# Side-chain replacements in a minibinder against a Gp49-like phage-derived protein

The target was a Gp49-like phage-derived protein from Pseudomonadota.

Target sequence: MASHALQASLRAYRGDRPAGPAADVPFIRFAHHPYKILYNSANLPPKPVVFVGSALDALRGFPLPARREAGHQIDQVQRGLAPDDWKPMRTVGPGVREIRLRDASGAFRIIYVATFADAIYVLHCFRKQSARTCKADIELATRRYRALTIERKR

Starting binder: MSKAERLKAEMRASETPILLEFETVDEAIEYWRRKKEELIREYPELREVIEEAARELEEDLEEVKRRLSR

The predicted pose of the binder on its target:
């Protein structure tokens, strides 16, 4: 997945991309189209990702198939697209979303915000317990969101 | 945006998917080293851009490795 995205980006770069039909990388491809440049900010470079606190440690604790899927979903968000399965998390803060991942071993969640211009901020990653409330996880994400907004004001 | 600037941005954005694909950070670093050489062969005119971006990516991955080893 990571290799595919990088290879596709380099293929897109390799020449001044004329409107050839070659197996274009989906999302970056339409950013190079002249009419889409005028009406679509997708020609902007993809955003970097910032992991807040121990969010990266938590994400790397996911089983490998869930980590690979998380990488794919985060890559889409980096390119200005929505994840495949998500919901708003307005209780955490404005613009905050939860990516929903299902794996053979369970359900996983990634709480992030992508409305800041400089980066996507991953606030918290966790495995959803069965039917129990995720209150502690939501509270952690909320604390991290608030700390992030305070830090950015400085 | 120049071709070099876009390539550099794409390579830096790849850090997260690469980091998440592998069991260890060392595996991610080794995979990226092999891909760097493949990319230089495919795009020799961009060698300097690829090498600089790869160096920056590896430095970031080494820092992540140190954090995760604690």
């Amino acid at each position: 997945m990571a290799s595919h995205a990088l290879q596709a980006s380099l293929r897109a770069y390799r020449g001044d991309r004329p409107a050839g039909p070659a197996a274009d990388v989906p999302f970056i491809r339409f950013a190079h189209h002249p009419y889409k440049i005028l009406y679509n900010s997708a020609n902007l470079p993809p955003k970097p990702v910032v992991f807040v606190g121990s969010a990266l440690d938590a994400l790397r604790g996911f089983p490998l198939p869930a980590r690979r899927e998380a990488g794919h979903q985060i890559d889409q968000v980096q390119r200005g697209l929505a994840p495949d399965d998500w919901k708003p998390m307005r209780t955490v803060g404005p613009g905050v979303r939860e990516i929903r991942l299902r794996d053979a071993s369970g359900a996983f969640r990634i709480i992030y915000v992508a409305t800041f211009a400089d980066a996507i901020y991953v606030l918290h990653c966790f495995r959803k317990q069965s039917a129990r409330t995720c209150k502690a996880d939501i509270e952690l994400a909320t604390r991290r969101y608030r700390a992030l907004t305070i830090e950015r004001k400085r | 945006m120049s071709k070099a600037e876009r390539l550099k941005a794409e390579m830096r954005a790849s850090e997260t998917p690469i980091l998440l694909e592998f069991e260890t950070v060392d595996e991610a670093i080794e995979y990226w080293r092999r891909k760097k050489e493949e990319l230089i062969r495919e795009y020799p005119e961009l060698r300097e851009v690829i090498e600089e971006a790869a160096r920056e990516l590896e430095e970031d991955l080494e820092e992540v490795k140190r954090r995760l080893s604690r």

All structures and binding outcomes described here were computed, and none was measured.

## Trial 1: E10F+L19I

Introducing E10F+L19I into the starting binder greatly lowered its predicted affinity. In binder helix 1, Glu10 had lain against target Pro46 and formed a salt bridge with Arg79, while Leu19 had made a backbone hydrogen bond to target Arg60. Phenylalanine cannot pair with a charge, and β-branched isoleucine suits helices less well than leucine. Either could have mattered, but the variant could not be placed reliably. The starting binder remained the parent sequence, the best design so far.

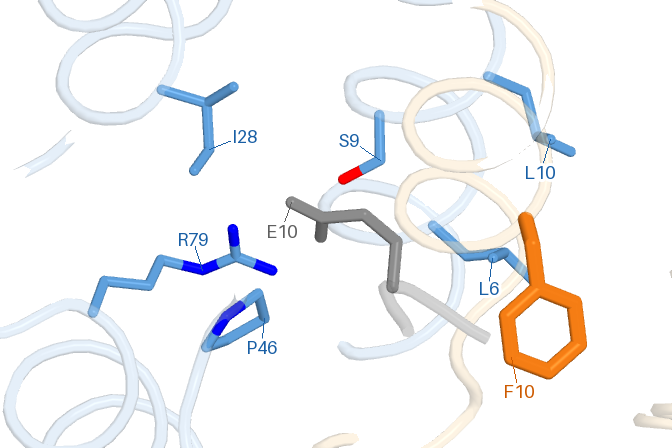
E10F is overlaid on the parent pose near target Pro46 and Arg79, with the old side chain gray, the new one orange and target residues blue. Only one of the repeated predictions is pictured each time, with dashes for its possible hydrogen bonds; a bond that most other predictions lack is treated as absent in the text.

## Trial 2: K3Y+A9P+L46A

For K3Y+A9P+L46A, the prediction was far worse binding, and the variant was discarded. Binder Lys3 and Leu46 had lacked steady contacts, and Ala9 had grazed target Pro45 and Pro46. The binder adopted a different pose, with Tyr3 against target Glu151, Ala46 against Leu6, and Pro9 brushing Val49, Val50, Phe51 and Leu56. Proline may have distorted helix 1, although its effect was not isolated.

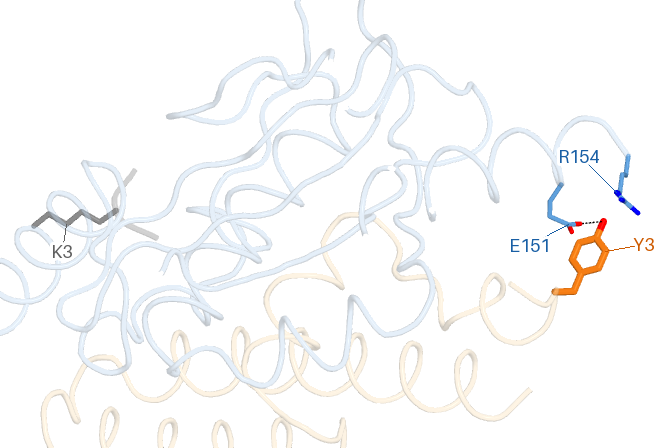
K3Y is shown near target Glu151 and Arg154, with the old binder overlaid on the new pose.

## Trial 3: P17R+R34E+E42A

P17R+R34E+E42A was predicted to benefit binding relative to the parent sequence. In binder helix 1, Pro17 had only skimmed target Gly71, Asp75 and Gln78, whereas Arg17 settled against Gly71 and His72. Arginine plausibly suited both the binder helix and the open surface over a glycine. In helix 2, position 34 stayed free of steady contacts, and Ala42 newly grazed target Pro34.

As the pose shifted, binder Tyr31 reached target Ile28 and binder Tyr43 engaged Pro34. Binder Phe22 lost its backbone hydrogen bond to target Arg60, and Glu23 its salt bridge with Arg67. No replacement could be credited alone, and all three were carried forward.

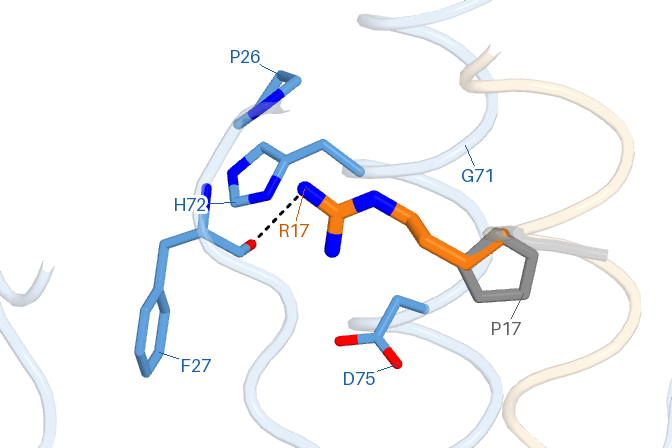
P17R is shown near target Gly71, His72 and Asp75, with the old binder overlaid on the new pose.

## Trial 4: E10Y+R17H+E23L

Introducing E10Y+R17H+E23L lowered the predicted affinity, and the parent sequence was retained. Binder Glu10 had contacted target Phe30, Ile37 and Pro46 and paired with Arg79; Tyr10 kept only Ile37. Binder His17 touched target Gly71 and Asp75 but not His72. In the following loop, Leu23 made a backbone hydrogen bond to target Arg60, which Glu23 had merely brushed. The lost salt bridge was a plausible cost, although the shifted pose also separated binder Tyr31 from target Ile28.

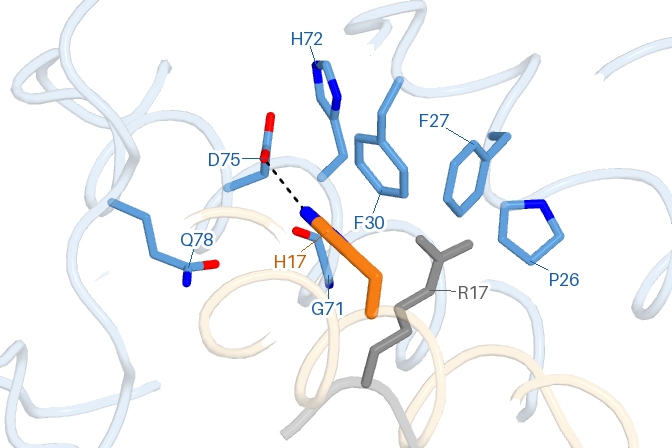
R17H is shown near target Gly71, His72 and Asp75.

## Trial 5: T16V+L57F

The computed verdict on T16V+L57F was weaker binding, so neither replacement was kept. In binder helix 1, Val16 preserved the contacts of Thr16 with target strand residues Val49 and Phe51 and added Tyr13. Position 57, in helix 3, made no steady contact as either residue. These local changes did not explain the decline, but the pose shifted, pulling binder Lys3 from target Leu38 and Tyr31 from Ile28.

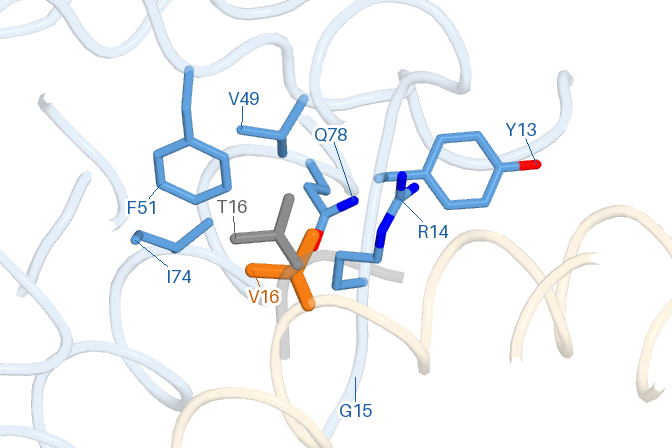
T16V is shown near target Tyr13, Val49 and Phe51.

## Trial 6: L20P+L68Q

Relative to the parent sequence, L20P+L68Q was expected to be highly detrimental to binding and was rejected. Binder Leu20 had rested against target Leu59, Arg67 and Gly71, while Leu68 in helix 3 had lightly touched Arg60. No dependable pose emerged for the variant. Proline probably removed useful hydrophobic contact and strained the end of helix 1, though Gln68 may have contributed.

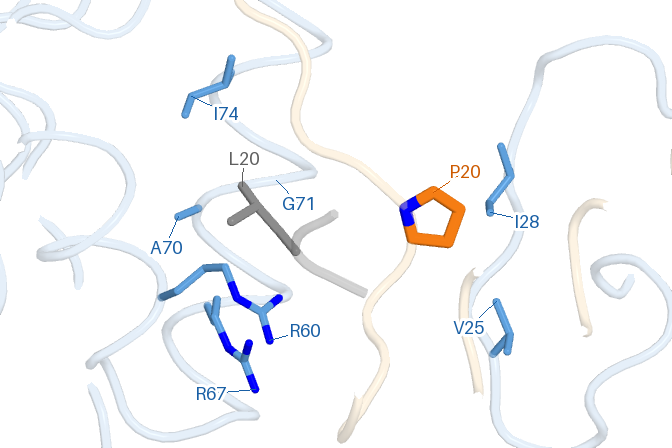
L20P is overlaid on the parent pose near target Arg60, Arg67 and Gly71.

## Trial 7: R6W+M11Q+W32L

Introducing R6W+M11Q+W32L reduced the modelled affinity, leaving the parent sequence unchanged. Arg6 in binder helix 1 had hydrogen-bonded to the backbone of target Asn40 and Asn43. Trp6 instead lay against Leu38, Asn43, Leu44 and Pro45. Binder position 11 made no steady contact either way, and Leu32 lost the contact of Trp32 with target Phe30. In the shifted pose, binder helix 3 gained contacts with target Asp57, while Tyr43 left Pro34. Aromatic bulk may have been a poor exchange for hydrogen bonds to the target backbone.

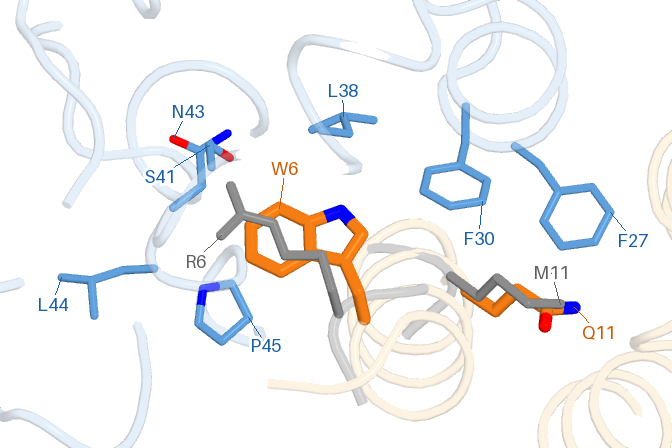
R6W and M11Q are shown near target Leu38, Asn43, Leu44 and Pro45.

## Trial 8: A28S+Y31F

For A28S+Y31F, the prediction was better binding, and both replacements entered the parent sequence. Both lay in binder helix 2. Neither Ala28 nor Ser28 contacted the target steadily, and Phe31 leaned on target Ile28 as Tyr31 had. The pose shifted, bringing binder Leu19 against target Leu56. Removing the hydroxyl may have suited the nonpolar isoleucine, but the gain could also have arisen indirectly from either replacement.

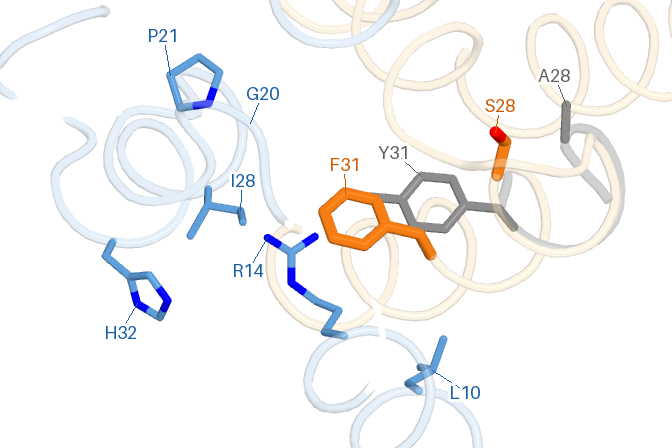
Y31F and A28S are shown near target Leu10, Arg14 and Ile28.

## Trial 9: L7R+E38R

L7R+E38R was predicted to be strongly detrimental to binding relative to the parent sequence, and was dropped. Leu7 in binder helix 1 had contacted target Phe30, whereas Glu38 in helix 2 had no steady partner. The variant's pose was uncertain. Replacing a hydrophobic contact while adding positive charge may have been unfavorable against this arginine-rich target.

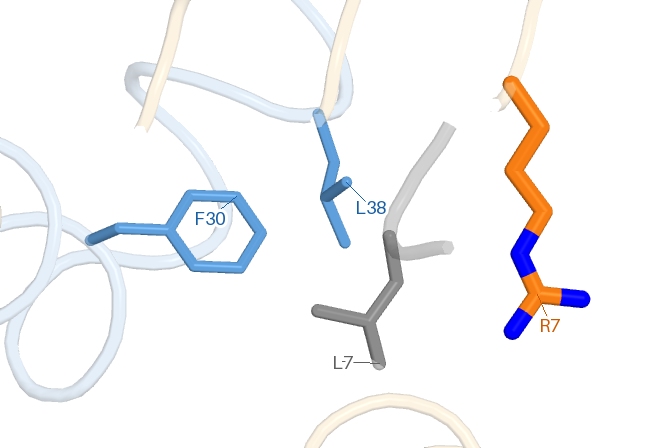
L7R is overlaid on the parent pose near target Phe30 and Leu38.

## Trial 10: R17Y+E23Y+W32Y

Introducing R17Y+E23Y+W32Y sharply lowered the predicted affinity, so the parent sequence stood. In that parent, binder Arg17 contacted target Val25, Gly71 and His72 and formed a salt bridge with Asp75. Binder Glu23 made backbone hydrogen bonds to target Arg60 and Arg67, and Trp32 touched Phe27. The variant had no reliable pose, but tyrosine could have supplied neither the positive charge beside Asp75 nor the negative charge near the arginines.

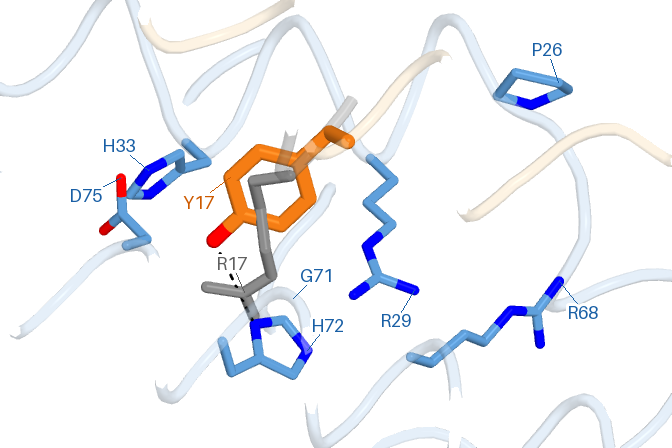
R17Y is shown near target Gly71, His72 and Asp75.

## Trial 11: R17H+E27V

The computed verdict on R17H+E27V was worse binding, and the pair was not kept. Binder His17 contacted target Val25, Pro26, Gly71 and Asp75 but lacked the salt bridge of Arg17, as expected for a shorter, mostly neutral side chain. In helix 2, Val27 reached target Leu6 and Ser9, where Glu27 had made no steady contact. Binder Glu21 and Glu34 gained salt bridges with target Arg17 and Arg14, respectively. These additions apparently did not offset the losses, which included binder Arg6 against target Pro45 and Leu20 against Gly71.

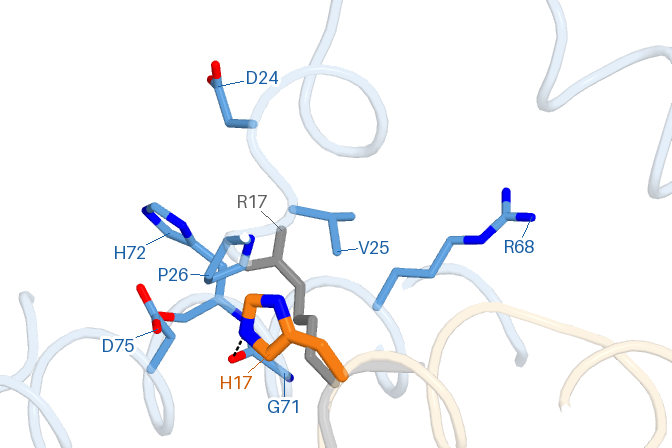
R17H is shown near target Val25, Pro26, Gly71 and Asp75.

## Trial 12: L19Y+F22L+E38I

Relative to the parent sequence, L19Y+F22L+E38I was expected to harm binding severely and was discarded. Binder Tyr19 still lay against target Leu56 and Arg60 but lost the backbone hydrogen bond that Leu19 had made to Arg60. Binder Phe22 had brushed target Arg60, Leu64 and Arg67; Leu22 brushed only Arg67. Position 38 remained without a steady partner. The larger ring at position 19 may have displaced the backbone, consistent with a shifted pose in which binder Arg6 left target Pro45.

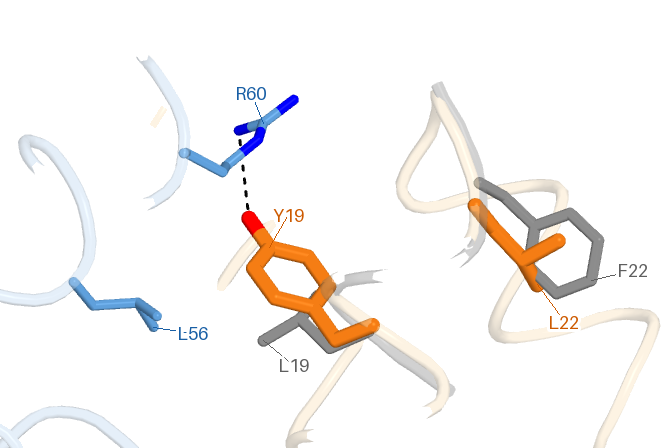
L19Y and F22L are shown near target Leu56 and Arg60, with the old binder overlaid on the new pose.

## Trial 13: W32L+K35F

Introducing W32L+K35F raised the predicted affinity, and the variant became the parent sequence. In binder helix 2, Phe35 took over the contact of Lys35 with target Ile28, plausibly offering a better nonpolar surface. Leu32 gave up the contact of Trp32 with target Phe27, and binder Leu20 left target Gly71 as the pose shifted. W32L had also appeared in the less favorable trial 7, but with different partners, so its own effect remained unresolved.

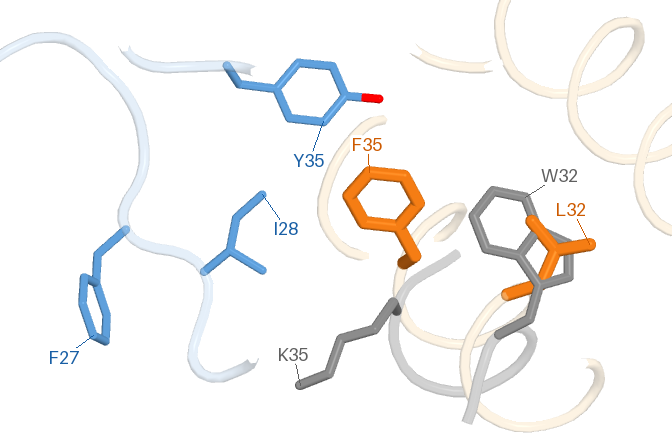
K35F and W32L are shown near target Phe27, Ile28 and Tyr35.

## Trial 14: A42L+Y43K

For A42L+Y43K, the prediction was far worse binding, and neither replacement was retained. Binder Ala42, in helix 2, and Tyr43, in the next loop, had no steady target contacts in the parent sequence, yet the variant could not be positioned reliably. Direct contacts did not explain this; an effect on the binder's own fold was possible.

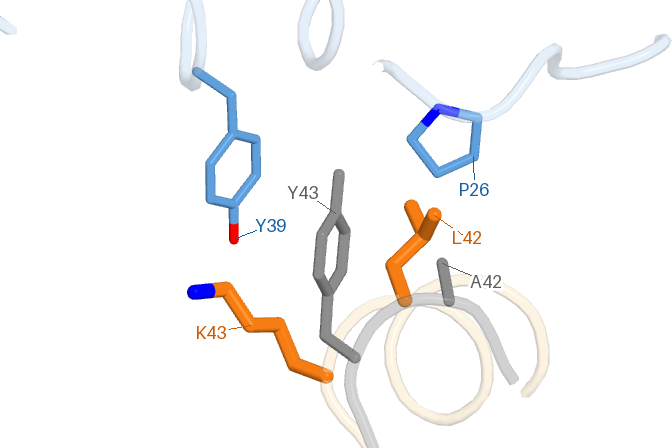
Y43K and A42L are overlaid on the parent pose near target Pro26 and Tyr39.

## Trial 15: L46F+L68Y

L46F+L68Y was predicted to be roughly neutral for binding, and the parent sequence was kept. In a binder loop, Phe46 reached target Leu38, where Leu46 had lacked a steady contact. Binder Tyr68 preserved the contact of Leu68 with target Arg60 and added packing and hydrogen bonds with Asp57, a suitable partner for a hydroxyl. However, binder Glu23 lost its backbone hydrogen bond to target Arg60, and Val64 left Leu56. The gains and losses may have cancelled.

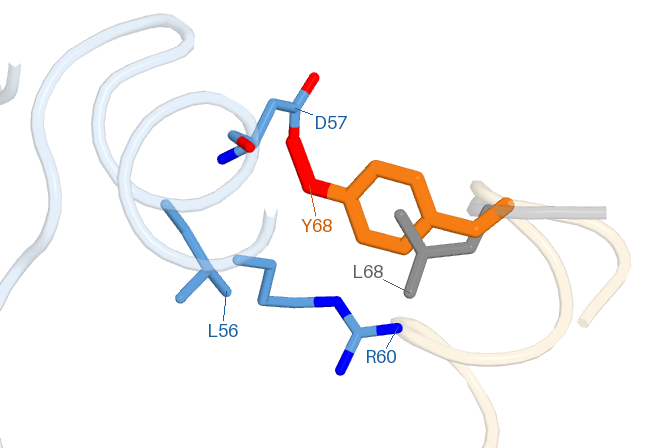
L68Y is shown near target Leu56, Asp57 and Arg60, with the old binder overlaid on the new pose.

## Trial 16: E21P+E23D+F31Y

Introducing E21P+E23D+F31Y greatly reduced the modelled affinity, and the variant was rejected. Binder Glu21 had contacted target Phe30 and held Arg68 through packing, a backbone hydrogen bond and a salt bridge. Binder Glu23 had made a backbone hydrogen bond to target Arg60, while Phe31 no longer had a steady partner. No trustworthy pose was obtained. Proline, which removes the charge and constrains the backbone, was a plausible but unisolated cause.

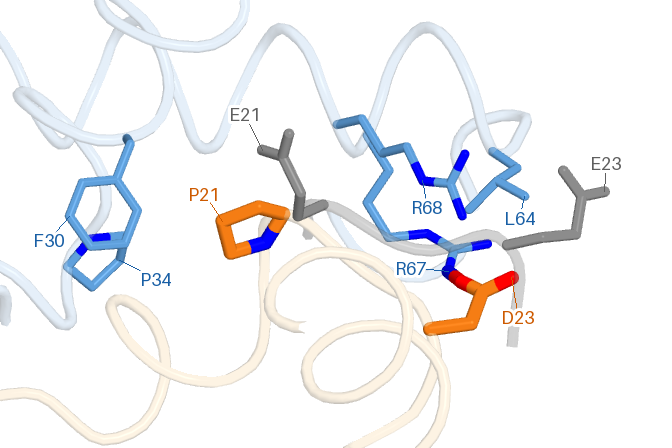
E21P and E23D are shown near target Phe30, Arg67 and Arg68.

## Trial 17: R17K+E23L

The computed verdict on R17K+E23L was much weaker binding, so the parent sequence remained. Despite retaining a positive charge, binder Lys17 contacted target Phe30, Gly71 and Asp75 without reproducing the salt bridge of Arg17 or its contact with His72. Binder Leu23 kept the backbone hydrogen bond to target Arg60. In the shifted pose, binder Leu19 lost its packing against target Leu56 and Arg60, and Glu21 its backbone hydrogen bond to Arg68. The flat guanidinium group at position 17, the acid at position 23, or both may have mattered.

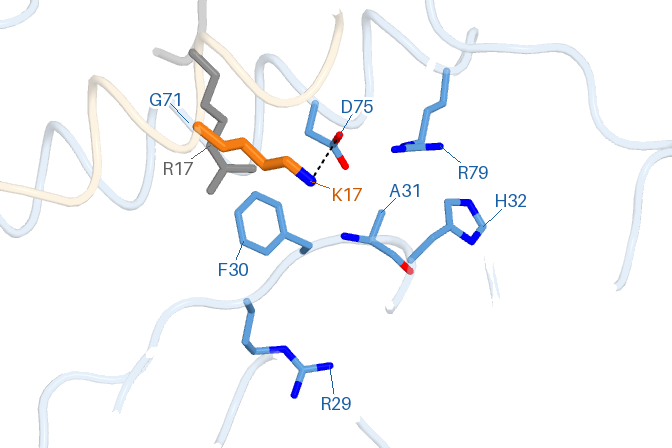
R17K is shown near target Phe30, Gly71 and Asp75.

## Trial 18: L19H+L68D

Relative to the parent sequence, L19H+L68D was expected to be highly detrimental to binding and was dropped. Binder Leu19 had lain against target Leu56 and Arg60, with a backbone hydrogen bond to the latter, and Leu68 had also contacted Arg60. The variant's pose was unresolved. Polar side chains probably served this patch less well than leucines, and Asp68 may have been repelled by target Asp57.

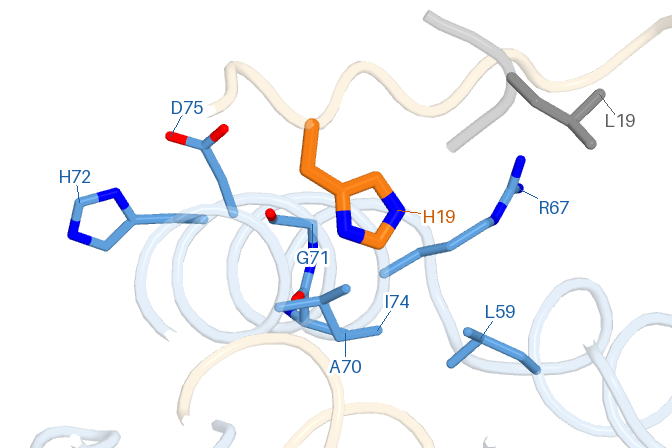
L19H is overlaid on the parent pose near target Leu59, Arg67 and Gly71.

## Trial 19: F22Q+F35M

Introducing F22Q+F35M lowered the predicted affinity, and neither replacement was kept. Binder Gln22 retained the backbone hydrogen bond to target Arg67 but lost the contact of Phe22 with target Phe30. Binder Met35 still touched target Ile28. The shifted pose brought binder Thr16 against target Ile74, but cost Leu19 its packing against Leu56 and Arg60, and Glu21 its salt bridge with Arg68. The aromatic rings may have helped to hold the binder's orientation.

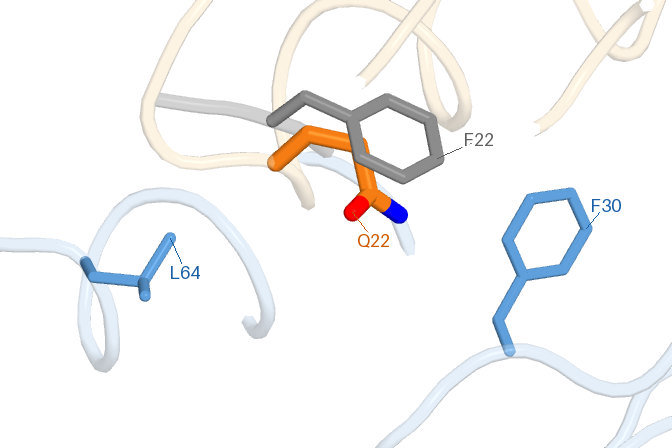
F22Q is shown near target Phe30 and Leu64.

## Final design

The best design came from trial 13 and carried P17R+A28S+Y31F+W32L+R34E+K35F+E42A. It was predicted to bind far better than the starting binder, with a confidently modelled interface.

Final binder: MSKAERLKAEMRASETRILLEFETVDESIEFLREFKEELIRAYPELREVIEEAARELEEDLEEVKRRLSR

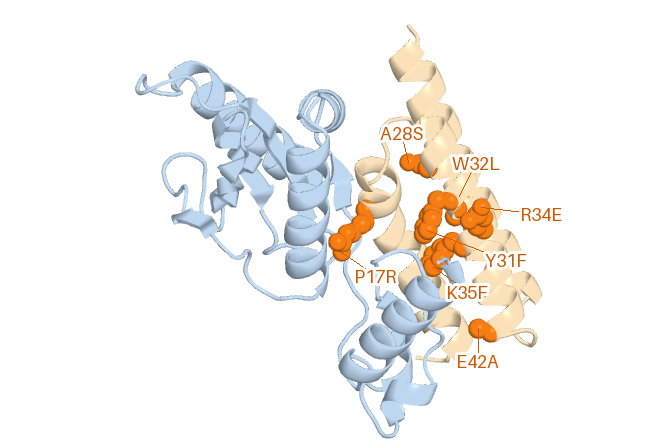
The final complex is shown with the target pale blue, the binder pale orange and side chains differing from the start as orange spheres.

## What the predictions favor against this target

The predictions favored an interface carried by binder helix 1 and its following loop, with charges matched to the target: Glu10 for target Arg79, Arg17 for Asp75, and Glu21 for Arg68. Binder Arg6 hydrogen-bonded to the backbone of target Asn43, and Arg67 in helix 3 paired with target Asp57.

Nonpolar side chains were favored around these pairs: binder Leu19 and Val64 against target Leu56, Leu20 against Leu59, Phe22 against Phe30, and Phe35 against Ile28. Binder Ala13 and Thr16 fitted against target Pro46 and Phe51, respectively. Binder positions 19 and 21–23 also made backbone hydrogen bonds to target Arg60, Arg67 and Arg68, which argued for preserving that segment's shape. At binder position 68, leucine served, and tyrosine appeared tolerable.

The predictions disfavored variants with proline in helix 1, aromatics at position 10, histidine, tyrosine or lysine in place of Arg17, or replacements of Leu19, Phe22 or Glu23. Additional contacts did not ensure a predicted gain, particularly when established ones were lost. Because every trial combined replacements, these preferences for individual positions remained inferences.